User: The target is a DinB-like domain-containing protein from Bacillales.

Target sequence: MKFSEDVLWNQLQDVRQFTLDVCDSVDEGQVHDVPKGFNNSVLWNVGHIILDQDMWFHYLIADDSEVPADYAKFFGYGTSPATWDAAPPSWSQLIERLRVQPDQLKNKFTGRLEEPLLRESELGMSTIGEVIPRTLYHEWYHLGYIQSIRRCLSVSSVG

Starting minibinder: MDEADEMLEEVLEMLPKKIDDDIREIFQEKMKEVFEHFMKQLPKLSDEDKLYILTAIFKAFKKNARIKKKKEKR

Expert: All structures and effects described here are model predictions, untested by experiment.

User: What does I53L do in the binder's third helix?

Expert: I53 rests against target V7. Predicted binding is stronger with leucine, and this candidate becomes the incumbent. L53 reaches target F3 and Q11 instead, so branching farther from the backbone probably suits this spot.

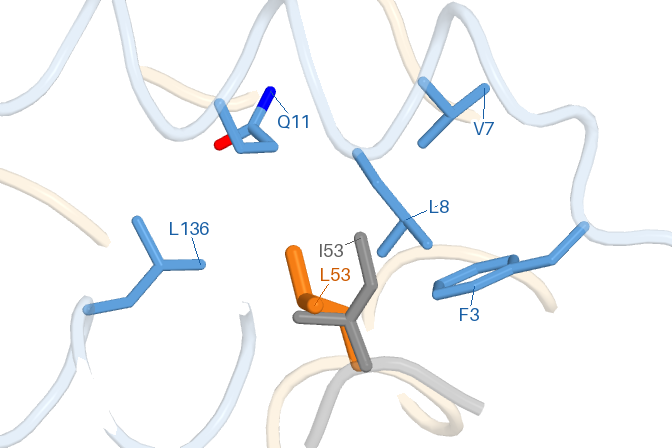
I53L near target F3, V7 and Q11, with the old side chain gray, the new one orange and target residues blue. Only one of the repeated predictions is pictured each time, with dashes for its possible hydrogen bonds; the text follows the consensus of the predictions, so the two can differ.

User: What about L15F, in a binder loop?

Expert: L15 has no consistent target contact. Predicted binding weakens, so leucine stays. The model cannot place this candidate reliably, leaving the cause unclear.

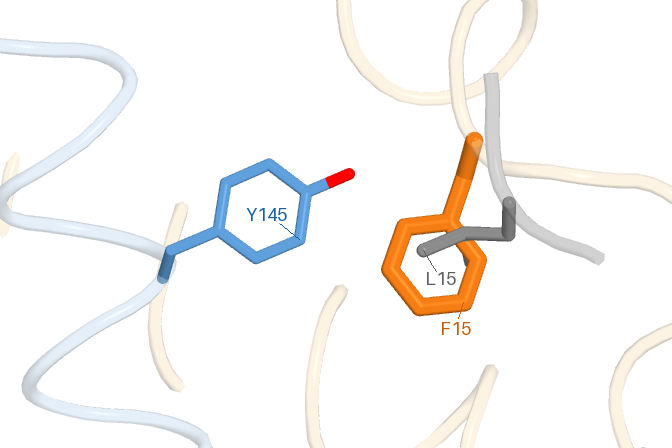
L15F laid onto the earlier design's pose, near target Y145.

User: And N64E together with K71R, in helix 3?

Expert: N64 touches target L123 and Y137, while K71 forms a salt bridge with target E122. The pair strengthens predicted binding, and both join the incumbent. E64 keeps those neighbors, adding a salt bridge to target R134 and a hydrogen bond to Y137. R71 preserves the E122 bridge, while binder L53 loses target F3. The new charge pairing plausibly helps, but neither substitution can be credited alone.

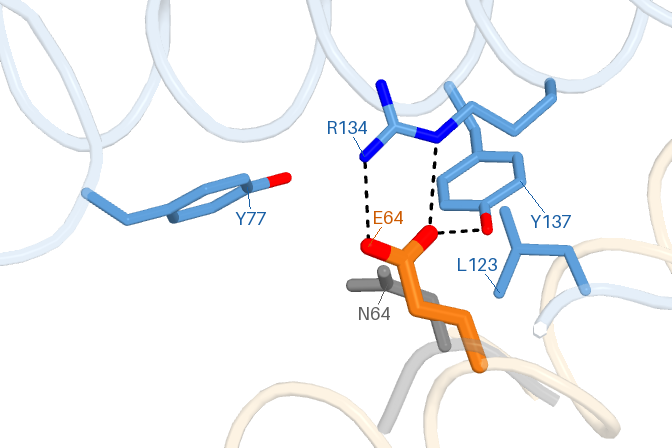
N64E beside target L123, R134 and Y137.

User: How does L53T fare?

Expert: L53 now lies against target Q11. Threonine gives weaker predicted binding and is dropped. It only grazes target V7, and binder E64 loses its hydrogen bond to target Y137. A short, polar side chain probably fills this space poorly.

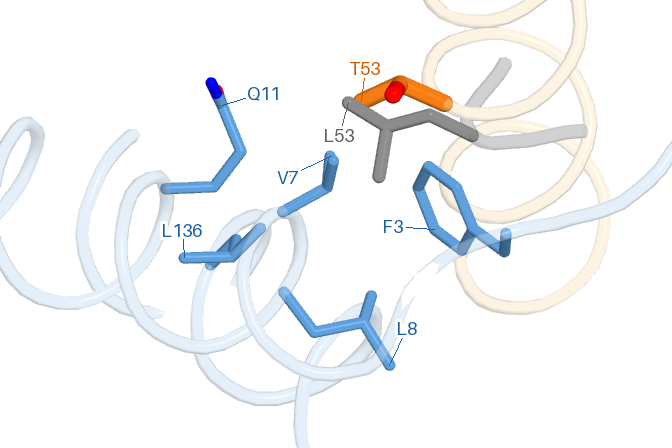
L53T near target V7 and Q11.

User: What happens with I57M, one turn along?

Expert: I57 sits against target P133, Y137 and W140. Predicted binding is weaker, so isoleucine remains. Methionine trades W140 for target L136, suggesting that the compact branched shape fits better beside the tryptophan.

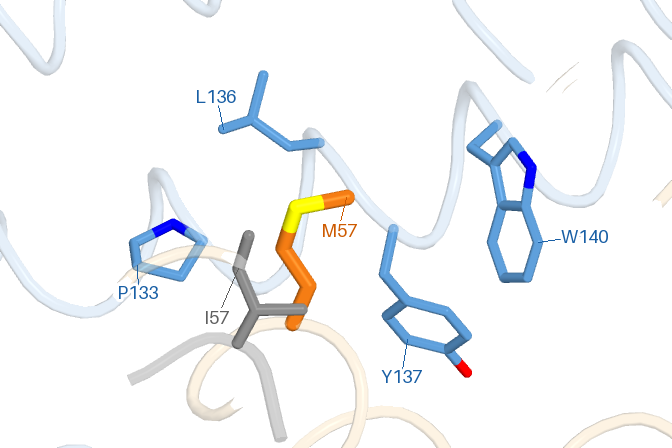
I57M among target P133, L136, Y137 and W140.

User: What does E64D do?

Expert: E64 touches target L123, pairs with R134 and hydrogen-bonds to Y137. Predicted binding is far weaker, and glutamate stays. No dependable binding arrangement emerges. Aspartate has the same charge but is one carbon shorter, so reach probably matters.

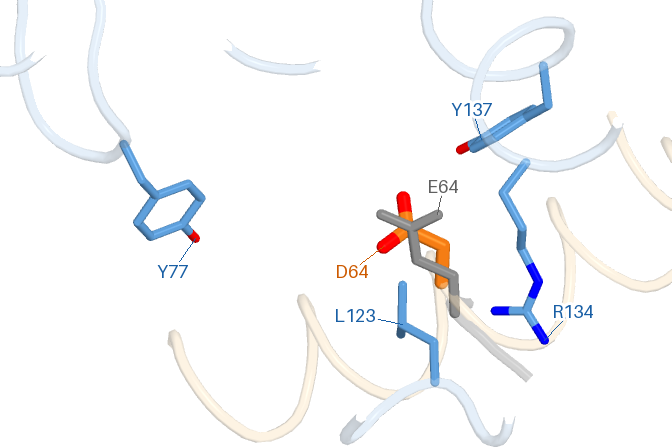
E64D near target L123, R134 and Y137.

User: And I23L, in the binder's second helix?

Expert: I23 leans on F38 in a target loop. This candidate has weaker predicted binding and is set aside. Leucine keeps that contact and also meets target G37, so the contacts do not explain the loss.

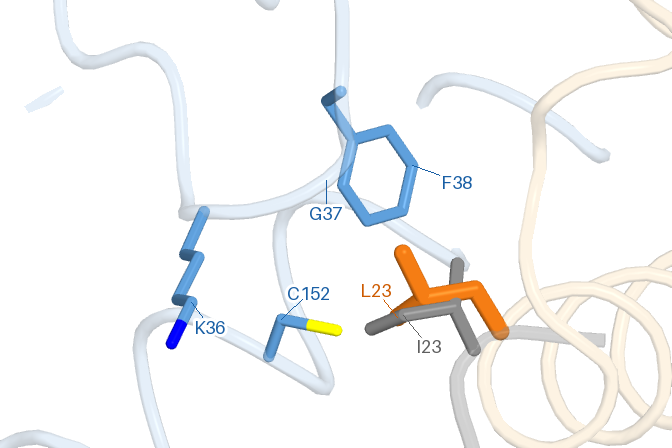
I23L beside target G37 and F38.

User: What about V34N, farther along that helix?

Expert: V34 nestles against target W140 and L143. Asparagine weakens predicted binding, so valine stays. N34 touches target F18 and hydrogen-bonds to Q147 and the W140 backbone, while neighboring binder contacts shift. Those bonds may not repay the cost of burying a polar amide in a greasy patch.

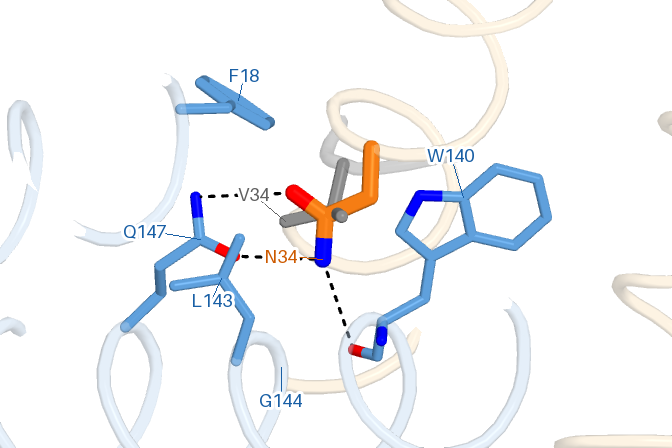
V34N among target F18, W140, L143 and Q147.

User: How does Y52D compare, in helix 3?

Expert: Y52 contacts target F3. Predicted binding comes out weaker, and the incumbent stands. Aspartate still touches F3, but a short, charged group probably covers the ring less well.

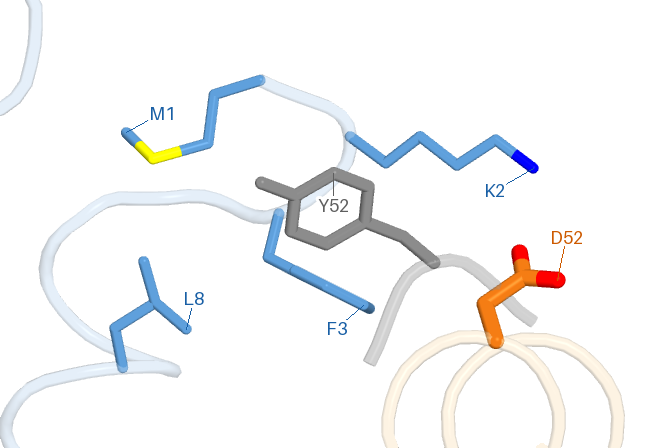
Y52D beside target F3.

User: What does V34M do?

Expert: It replaces the valine against target W140 and L143. Predicted binding is much weaker, and the substitution is discarded. The model finds no trustworthy placement. Methionine is nonpolar too, so its length may be the difficulty.

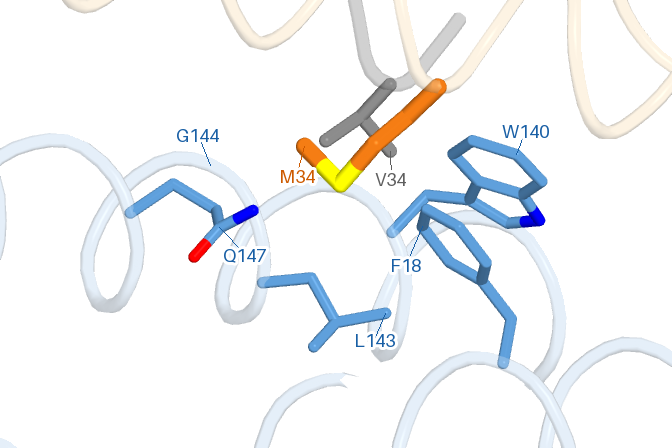
V34M near target F18, W140 and L143.

User: And K30H, in helix 2?

Expert: K30 lies along target Q147, S148 and R151, close to that arginine's like charge. Histidine makes predicted binding far weaker, so lysine stays. The complex becomes too uncertain to read contacts from; perhaps a rigid, polar ring fits badly against this target helix.

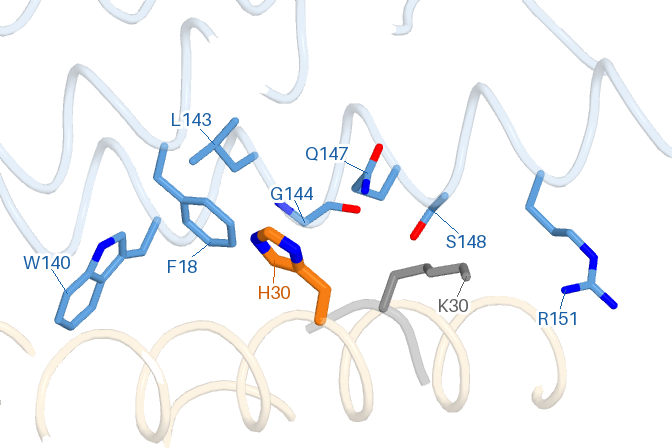
K30H near target Q147, S148 and R151.

User: What happens with the binder's F38Y?

Expert: This helix 2 phenylalanine touches target V15, F18, W140 and L143. Predicted binding is about the same, and the incumbent keeps phenylalanine. Tyrosine retains V15 and W140 and hydrogen-bonds to target Q11, but leaves F18 and L143. Gain and loss may cancel.

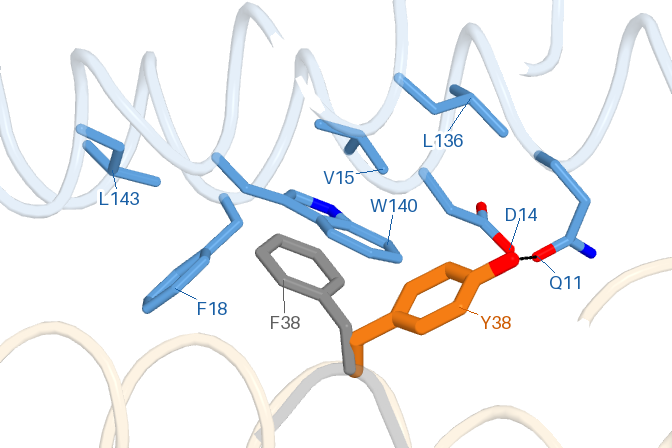
F38Y among target Q11, V15, F18, W140 and L143.

User: What about A60E, in helix 3?

Expert: A60 sits against target R134, and its backbone hydrogen-bonds to target Y137. Predicted binding weakens sharply, so alanine remains. The candidate has no reliable modelled placement. Despite the positive charge nearby, there is probably too little room for glutamate.

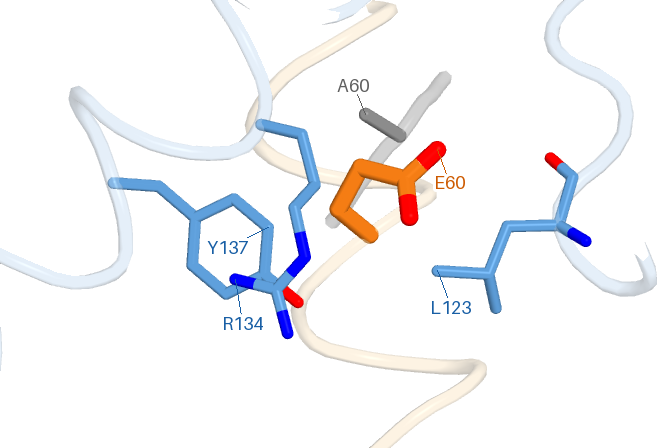
A60E near target R134 and Y137.

User: And F61L, next door?

Expert: F61 rests on target Y137. Predicted binding is far stronger, making this the incumbent. Leucine keeps Y137 while helix 2 adjusts: binder F27 and K30 gain target G144, and binder M31 gains target W140. Binder K30 also loses target S148, and binder F38 loses target L143. The smaller side chain may let the helices settle more snugly.

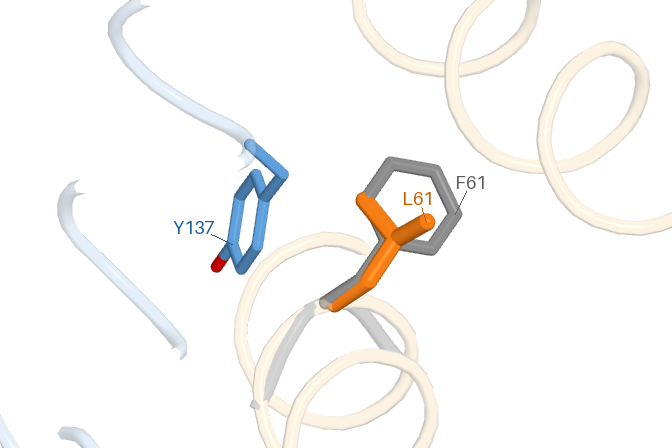
F61L beside target Y137.

User: How does Y52R fare?

Expert: Y52 still touches target F3. Predicted binding is essentially unchanged, so tyrosine stays. Arginine spans target M1, K2 and F3 and hydrogen-bonds to the K2 backbone. Its long chain may cover F3 as aspartate cannot, while contacts with a chain end that is probably mobile add little.

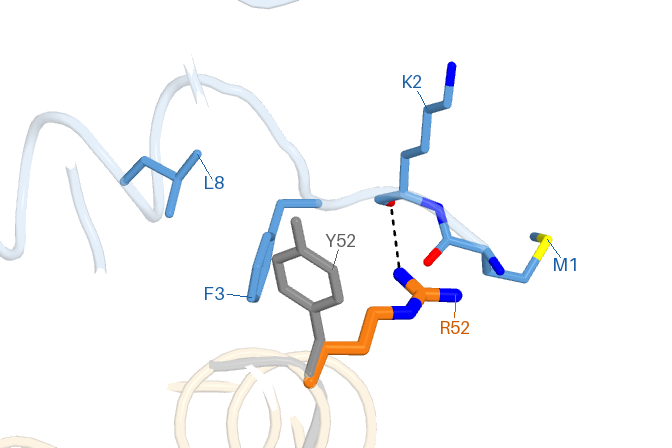
Y52R beside target M1, K2 and F3.

User: What does V34S do?

Expert: In this incumbent, V34 touches target F18 and W140. Serine leaves predicted binding much weaker and is not kept. It merely brushes those residues and target L143 and G144. With asparagine and methionine also losing, the site seems to need a compact, nonpolar filling.

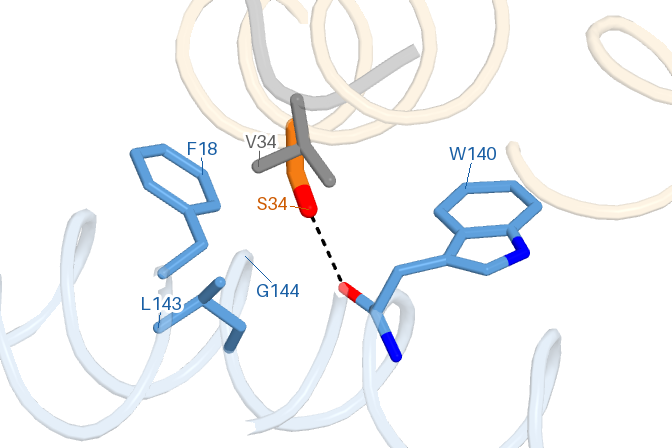
V34S among target F18, W140, L143 and G144.

User: And K30I?

Expert: K30 now touches target G144, Q147 and R151, still near the arginine's positive charge. Predicted binding strengthens, and isoleucine enters the incumbent. I30 lies against target Q147 and S148. Elsewhere, the binder's M14 backbone gains a hydrogen bond to target Y141, and binder L15 meets target Y145. Removing repulsion probably helps, but histidine's result suggests that shape and nonpolar character matter too.

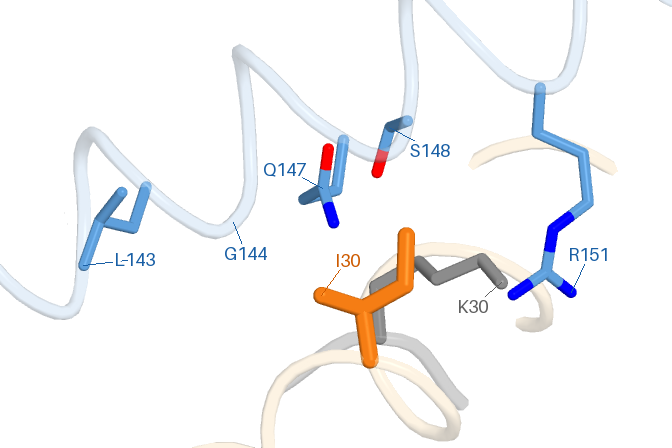
K30I near target Q147, S148 and R151.

User: What about K59R, in helix 3?

Expert: K59 makes no lasting target contact. Predicted binding holds about level, so lysine is retained. Arginine forms a salt bridge with target E130, but such a pair may be worth little if exposed to water.

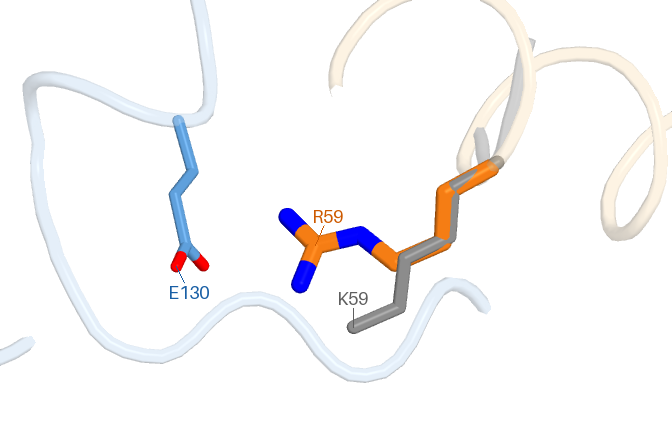
K59R beside target E130.

User: What happens with F35G, in helix 2?

Expert: F35 presses against target W140. Predicted binding is far weaker, and phenylalanine stays. Glycine has no persistent target contact. Losing the ring probably leaves a cavity, and glycine may also loosen the helix.

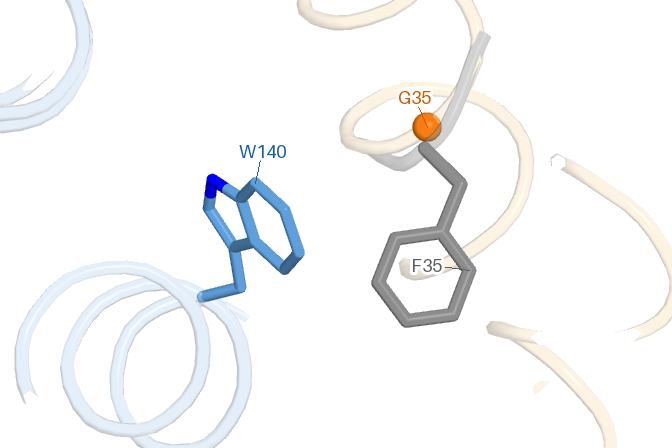
F35G beside target W140.

User: Which design is best overall?

Expert: The incumbent carrying K30I, I53L, F61L, N64E and K71R. Its predicted binding is far stronger than the starting design's, and its interface is modelled with confidence.

Final sequence: MDEADEMLEEVLEMLPKKIDDDIREIFQEIMKEVFEHFMKQLPKLSDEDKLYLLTAIFKALKKEARIKKKREKR

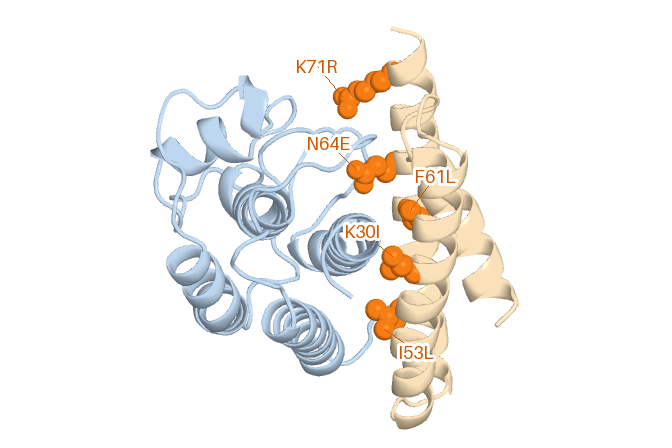
The final complex, with the target pale blue, the binder pale orange and side chains that differ from the start as orange spheres.

User: What does this target want from a binder?

Expert: The predictions favor nonpolar side chains of well-matched size around target Y137, W140 and Y141. Binder M31, V34, F35, F38 and I57 surround W140. Of the residues tried, compact valine suits 34, phenylalanine suits 35 and isoleucine suits 57, while 38 tolerates tyrosine. Against target Y137, the binder does best with small alanine at 60 and leucine rather than phenylalanine at 61.

Toward the edges, the predictions favor leucine at binder 53 near target Q11, isoleucine at 23 by target F38, and isoleucine at 30 by target Q147 and S148. Binder 52 accepts a long or aromatic side chain over target F3. Binder E64 and R71, favored as a pair, complement target R134 and E122, with glutamate's length apparently needed.

The predictions argue against polar or longer residues at binder 34, glycine at 35, glutamate at 60, short polar groups at 52 and 53, phenylalanine at 15, and histidine or lysine at 30. An added hydrogen bond or salt bridge does not by itself ensure stronger predicted binding.